Our target was an FeS cluster biogenesis domain-containing protein from Paenibacillus, possibly a single domain of a longer chain. The site on it combined a helix, several neighbouring strands and the loops beside them, with charged and hydrophobic side chains lying close together.

The target sequence was: MQITYTEAAQTEISKVIGEHQAELKLVFDAEGCGCSVSGVPTLWVVNERHPEDLTADSEPRDTLYEKKHEVFFDDLMNIDWNPAKRAFSLTSSGQIFNNMMSLIDKRT

The starting binder, a nanobody, was: EVQLLESGGGEVQPGGSLRLSCAASGFTVGSRWMSWYRQAPGKQREWVSEIFAGGNTAYAESVKGRFTISRDNAKNTLYLQMSSLRAEDTAVYYCAKFDYYGPDGEADHWGQGTLVTVKP

Predicted structure:
């Protein structure tokens, strides 16, 4: 799995992360939005990796994901920021996985 | 447990100044997206100002140039410096912590509020 972050997406993520320790994790669950309904793709900021986490290639840092979620994604994906919607987008060639994607800070 | 405690409200004449404080515990103020909101009698709560973990700030148009958001990470405290106060600035002021960055995000925690009254 390979993920490209646009410059706009990297800038917005840096505002949220600040100077503190951070890992990015791409998830597909309802808890990412704080609701009990079936989840959508969401980006999390976390303190550390879990042993079962897989790593996608991305710049400037790797993106974590869980094997059980891999079936919902493509091998090559793009994350962009839409300032008009104040949301990220997760897309691949010819597919939109989420054009209203949130970043949630799960660090303690 | 996360707690936010506002202080520094009070009565002031038009054109006056106040500094609001929000003492935080259970997290580091500098590590999170923080905001000030206010609610005037009979109105909905409205956004006033914000500061991101990275230090970027923004202001509502109605307060731009008069209010300054800041933080002191050593004291774990968020501030709102208010100057050139007007009658329409009369409200209960709340600080808020956000973990959710995206559309329709809600604050994770709110303070209990501090009353600012601008009297003619």

Residues are numbered sequentially along each chain, not by an antibody scheme. The nanobody's CDR2 loop met the target helix at K15, CDR1 lay near target H20, D105 and R107, and CDR3 ran along the target strand from S102 to D105.

The structures and binding effects here were all computed, so take them as plausible estimates rather than measurements. Each step made one mutation in the best design so far, which I'll call the parent.

## Step 1: Y101W

We began in CDR3, where binder Y101 became tryptophan. The tyrosine had hydrogen-bonded to target E12, nestled against V16, W81, F88 and L103, and paired its backbone with that of L103. The variant was predicted to bind worse and was dropped. It could not be placed reliably on the target; perhaps the larger ring fitted poorly, or the hydroxyl was missed.

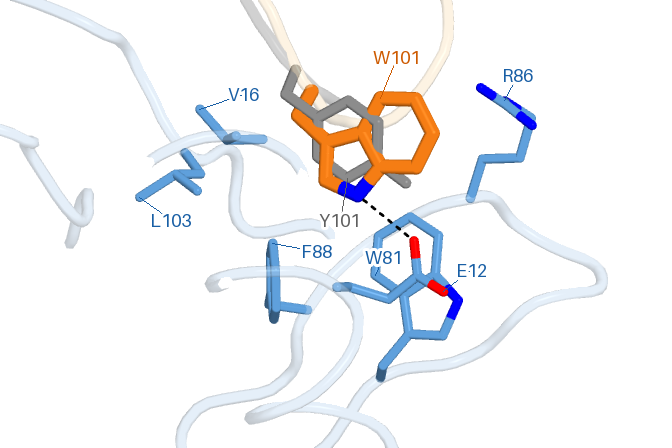
Y101W, with the old side chain gray, the new one orange, and target E12, V16, W81, R86, F88 and L103 blue. The close-ups each come from a single predicted structure, whose polar contacts are dashed; some don't hold up in repeat predictions, and the text doesn't count them.

## Step 2: D99K

Binder D99, also in CDR3, shared a backbone hydrogen bond with target D105. Lysine reversed its charge. This mutation was predicted to destabilize the complex, so the parent stayed. No trustworthy arrangement emerged. You might have expected lysine to suit an acidic neighbour, but a backbone contact need not bring side chains together.

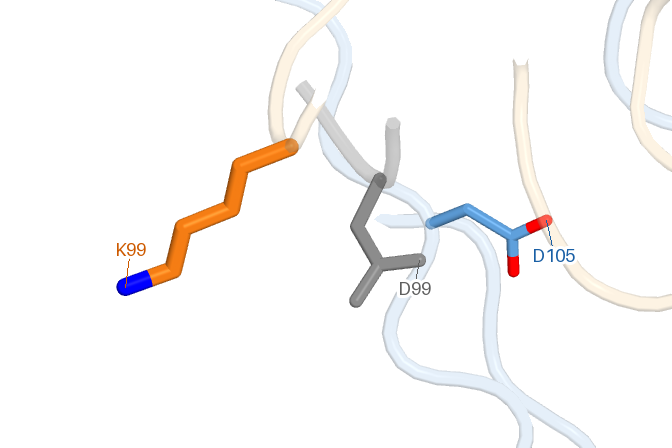
D99K beside target D105.

## Step 3: D99L

Leucine then replaced binder D99, putting a similarly shaped but hydrophobic side chain at the backbone link to target D105. Predicted binding was worse. The model left the complex uncertain, so I can only suggest that this part of the loop preferred a polar group.

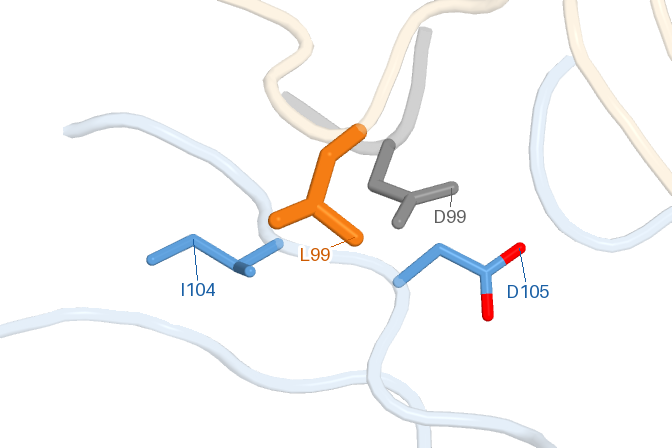
D99L with target I104 and D105.

## Step 4: D99T

What about a small polar residue opposite target D105? Binder D99 became threonine, which carries a hydroxyl and branches near the backbone. It was predicted to bind worse than the parent. Its contacts were unresolved, but polarity alone was apparently not enough.

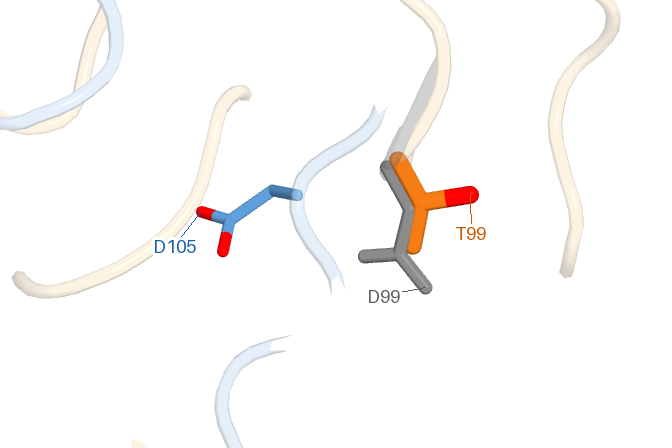
D99T near target D105.

## Step 5: D99E

Glutamate kept the charge of binder D99, the backbone partner of target D105, and lengthened the side chain by one carbon. The change was predicted to destabilize the complex. There was no dependable structure to inspect, though the result suggested that negative charge did not suffice either.

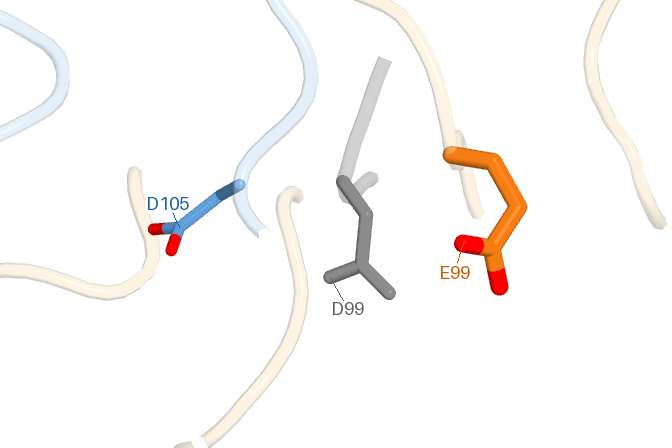
D99E opposite target D105.

## Step 6: Y101F

Back at binder Y101, phenylalanine preserved the ring that lay against target V16, W81, F88 and L103 and removed the hydroxyl that bonded to E12. This variant was predicted to bind worse. Its position on the target was unclear, but since only the hydroxyl had gone, the bond to E12 probably mattered.

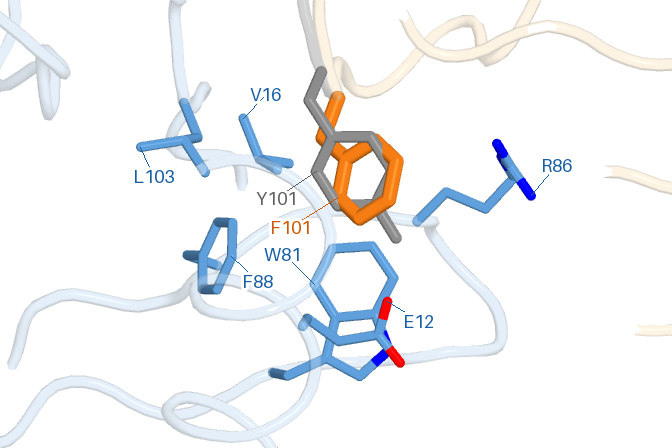
Y101F among target E12, V16, W81, R86, F88 and L103.

## Step 7: D99H

Histidine brought a polar ring to binder position 99, where aspartate had bonded through its backbone to target D105. The complex was predicted to be less stable, leaving the starting design as parent. No reliable contacts could be read. Aspartate may have helped shape CDR3, although its contact with the target did not explain the preference.

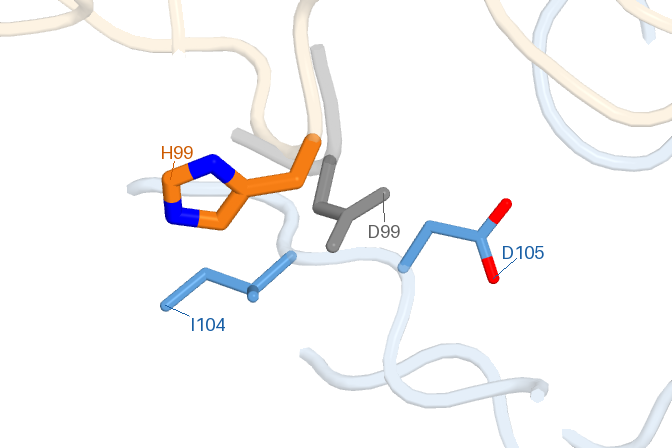
D99H alongside target I104 and D105.

## Step 8: G54N

In CDR2, binder G54 made a backbone hydrogen bond to target K15, and asparagine gave it a side chain. The mutation was predicted to stabilize the complex, and this variant became the parent.

N54 kept the backbone bond and rested against target S14 and K15. Meanwhile, binder N56 eased away from K15, and binder Y101 lost its packing against target L103. The added contact with the helix presumably outweighed those losses. Asparagine also tolerates many of the turn conformations that glycine adopts, which may have helped.

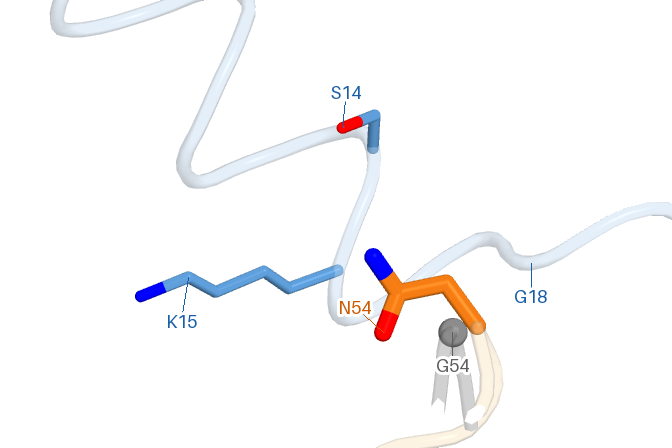
G54N with target S14, K15 and G18.

## Step 9: A53T

Next door, binder A53 also bonded to the backbone of target K15. It was changed to threonine. The variant was predicted to bind far worse and was discarded. The model found no convincing placement for it. A branched side chain may have been too bulky where the two backbones approached so closely.

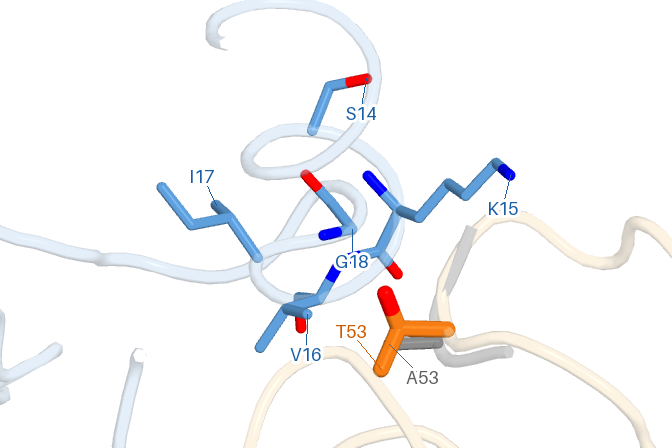
A53T laid onto the parent's pose, with target S14, K15, V16, I17 and G18.

## Step 10: G30A

In CDR1, binder G30 only grazed target H20, and alanine added a methyl group there. That was predicted to destabilize the complex severely. The binding geometry became uncertain, and so faint a contact hardly explained the loss. Possibly the loop needed glycine's backbone freedom or its small size.

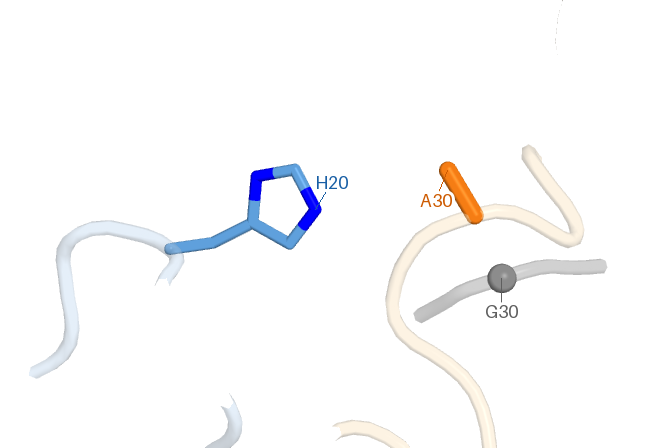
G30A near target H20.

## Step 11: N56D

Binder N56 in CDR2, by now just brushing target K15, became aspartate, exchanging an amide for a carboxylate. The variant was predicted to bind far better and took over as parent, carrying both G54N and N56D.

D56 still made only glancing contact with K15, so the contacts did not account for the gain. Attraction to the positive lysine was one possibility, although no salt bridge appeared. Another was that asparagine itself had suited this position poorly.

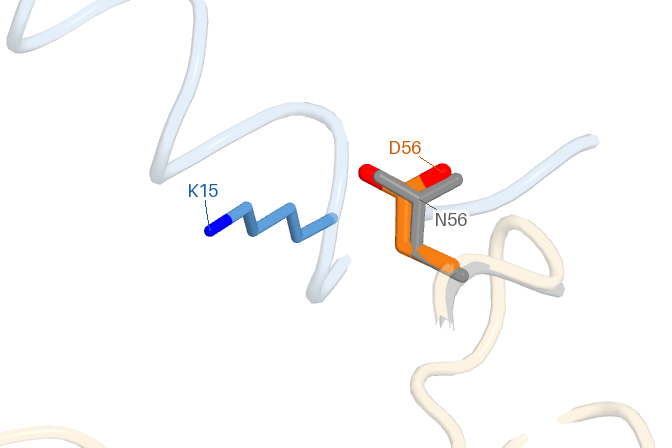
N56D beside target K15.

## Step 12: R32T

Binder R32 in CDR1 lay against target D105, formed a salt bridge with it, and hydrogen-bonded to the backbone of R107, close to that residue's own positive charge. Threonine made the side chain short and neutral. Predicted binding was much worse, and the parent stood. No credible complex came back, but threonine presumably could not replace arginine's reach or its pairing with D105.

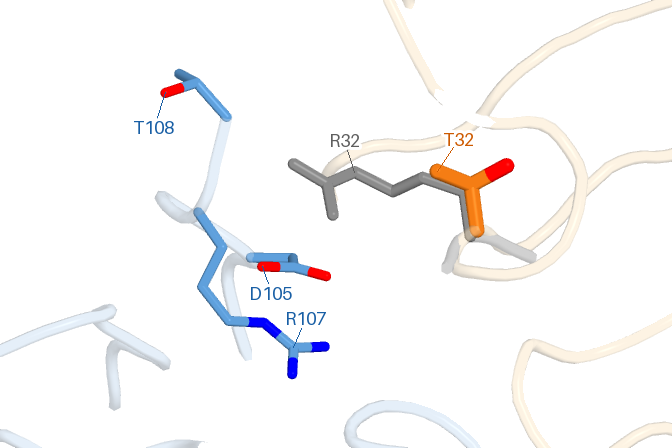
R32T with target D105, R107 and T108.

## Step 13: Y100I

In CDR3, binder Y100 hydrogen-bonded to target S102 and leaned on both S102 and I104. Isoleucine took its place. The mutation was predicted to stabilize the complex and was carried forward with G54N and N56D.

I100 kept only the contact with I104, so a design could improve while touching less. Isoleucine favors extended backbones, and it may have steadied the stretch of CDR3 that paired with the target strand while giving I104 a compact hydrophobic partner.

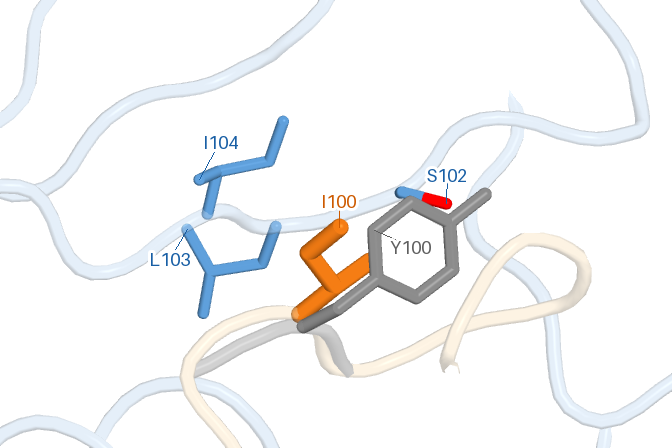
Y100I along target S102, L103 and I104.

## Step 14: Y101E

In this parent, binder Y101 hydrogen-bonded to target E12, sat against E12, V16, W81 and F88, and held its backbone bond to L103. It was mutated to glutamate. The variant was predicted to bind far worse.

E101 retained the backbone bond and still touched E12, V16 and W81, but lost F88 and the hydrogen bond to E12. Binder R32 also stopped packing against target D105. The likely trouble was a negative charge placed beside E12, in largely hydrophobic surroundings that the ring had filled.

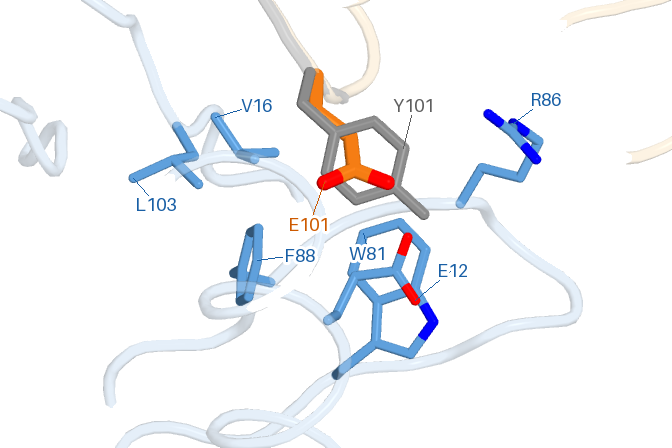
Y101E among target E12, V16, W81, R86, F88 and L103.

## Step 15: R32W

Tryptophan replaced binder R32, the residue that made the salt bridge to target D105 and bonded to the backbone of R107. This was predicted to destabilize the complex, so arginine stayed.

W32 spread across target V16, I17, V45, L103, I104 and D105. Binder G30 gained a backbone hydrogen bond to target H20, and binder F52 and A53 reached target V16 and I17 respectively, while binder N54 lost target S14. All that new contact apparently failed to repay the loss of arginine's polar interactions, though it may explain why tryptophan cost less than threonine had.

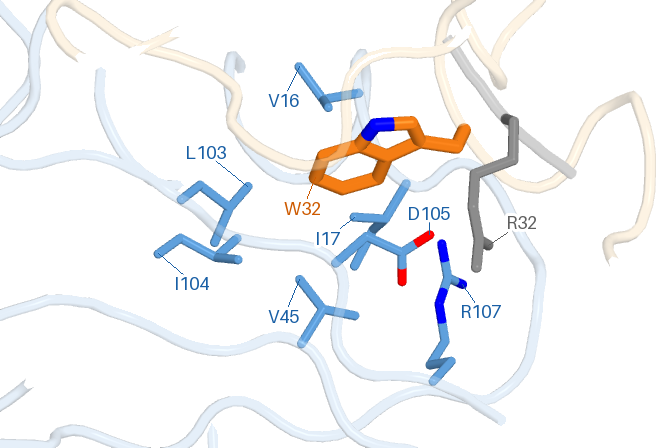
R32W with target V16, I17, V45, L103, I104, D105 and R107.

## Step 16: P103H

Further along CDR3, binder P103 rested on target A87 and M100. With histidine there, the nanobody was predicted to bind worse. H103 kept M100 and gained a backbone hydrogen bond to target R86, but gave up A87. Proline's rigidity and nonpolar fit were probably worth more than the new bond.

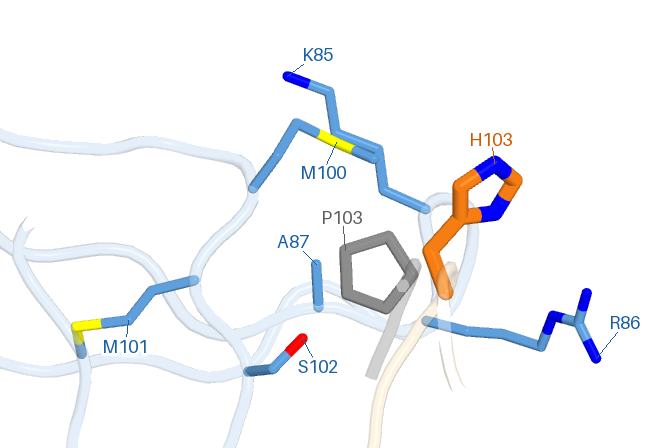
P103H near target K85, R86, A87, M100, M101 and S102.

## Step 17: D56L

Binder D56, at the fringe of contact with target K15, became the uncharged, hydrophobic leucine. Predicted binding was essentially unchanged, and the parent kept its aspartate.

L56 packed against K15, so this position evidently did not require a negative charge. Lysine has both a charged tip and a hydrocarbon stem, and leucine may have traded attraction to one for contact with the other. Alternatively, both residues simply suited the position better than asparagine.

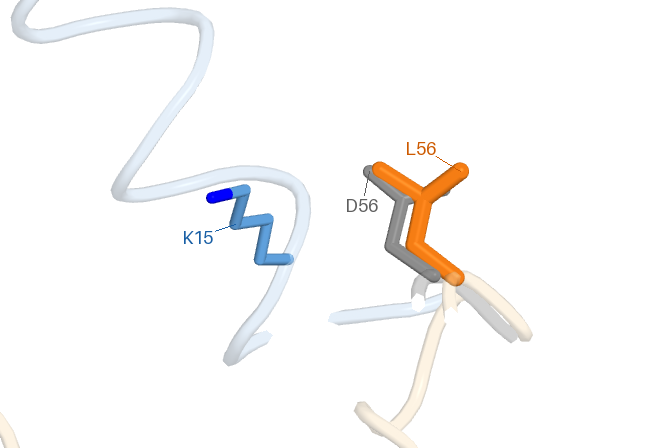
D56L next to target K15.

## Step 18: F52S

Binder F52 in CDR2 also lay against target K15, and serine swapped its ring for a small hydroxyl group. The mutation was predicted to destabilize the complex and was not kept. S52 still touched K15, and binder W33 now did too, but together they probably covered the lysine less effectively than phenylalanine had.

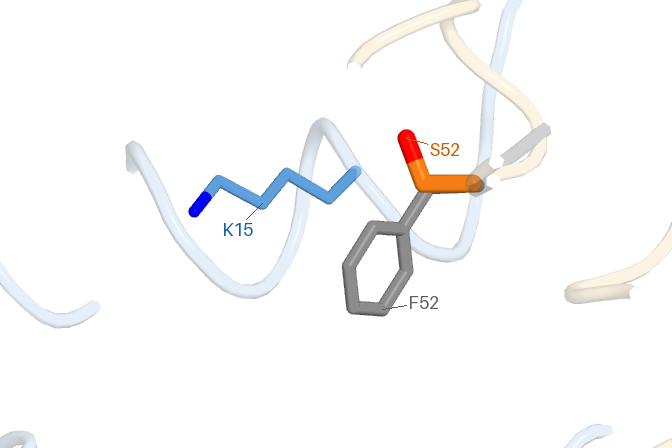
F52S beside target K15.

## Step 19: Y101D

Aspartate replaced binder Y101, whose side chain had hydrogen-bonded to target E12 and contacted V16, W81 and F88, with its backbone paired to L103. The variant was predicted to bind far worse. It could not be positioned with any certainty. As with glutamate, repulsion from E12 and loss of the ring were the likely causes.

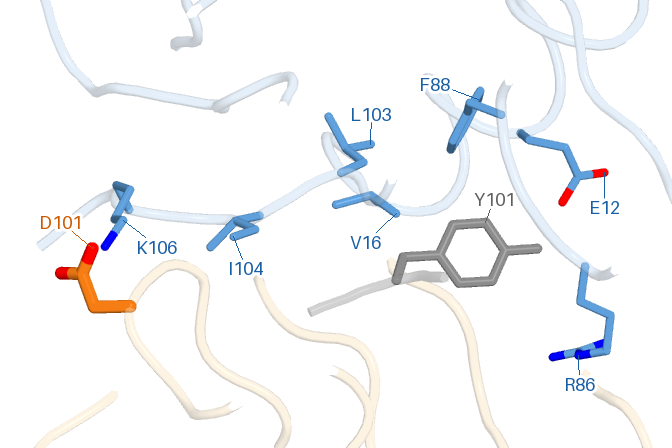
Y101D laid onto the parent's pose, with target E12, V16, R86, F88, L103, I104 and K106.

## The resulting design

The best design carried G54N, N56D and Y100I. It was predicted to bind far better than the start, and its interface was modelled with confidence.

Its sequence was: EVQLLESGGGEVQPGGSLRLSCAASGFTVGSRWMSWYRQAPGKQREWVSEIFANGDTAYAESVKGRFTISRDNAKNTLYLQMSSLRAEDTAVYYCAKFDIYGPDGEADHWGQGTLVTVKP

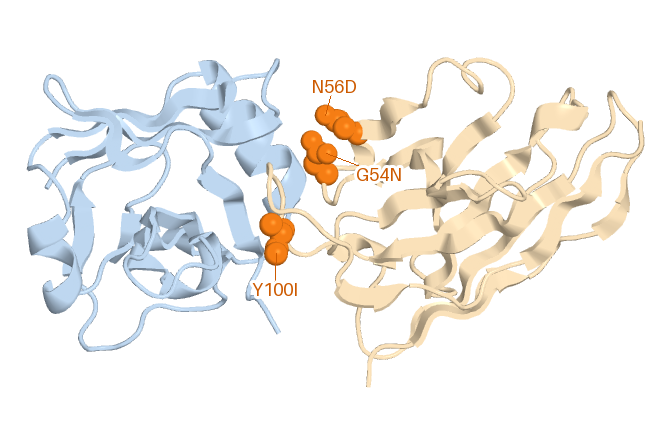
The whole final complex, with the target pale blue, the binder pale orange and the side chains that differ from the start as orange spheres.

So what did this target want from a binder? In CDR3, the predictions favored backbone pairing with target L103 and D105, using aspartate at binder position 99, isoleucine at 100 and tyrosine at 101. That tyrosine offered both a ring for the hydrophobic patch and a hydroxyl for target E12. Proline was preferred at binder position 103, against target A87 and M100, and arginine at 32, within reach of target D105 and R107.

Around target K15, the predictions favored an aromatic ring at binder position 52, a small alanine at 53, asparagine at 54, and either aspartate or leucine at 56. They argued most strongly against an acid at binder position 101, threonine at 32 or 53, and even an added methyl group at 30.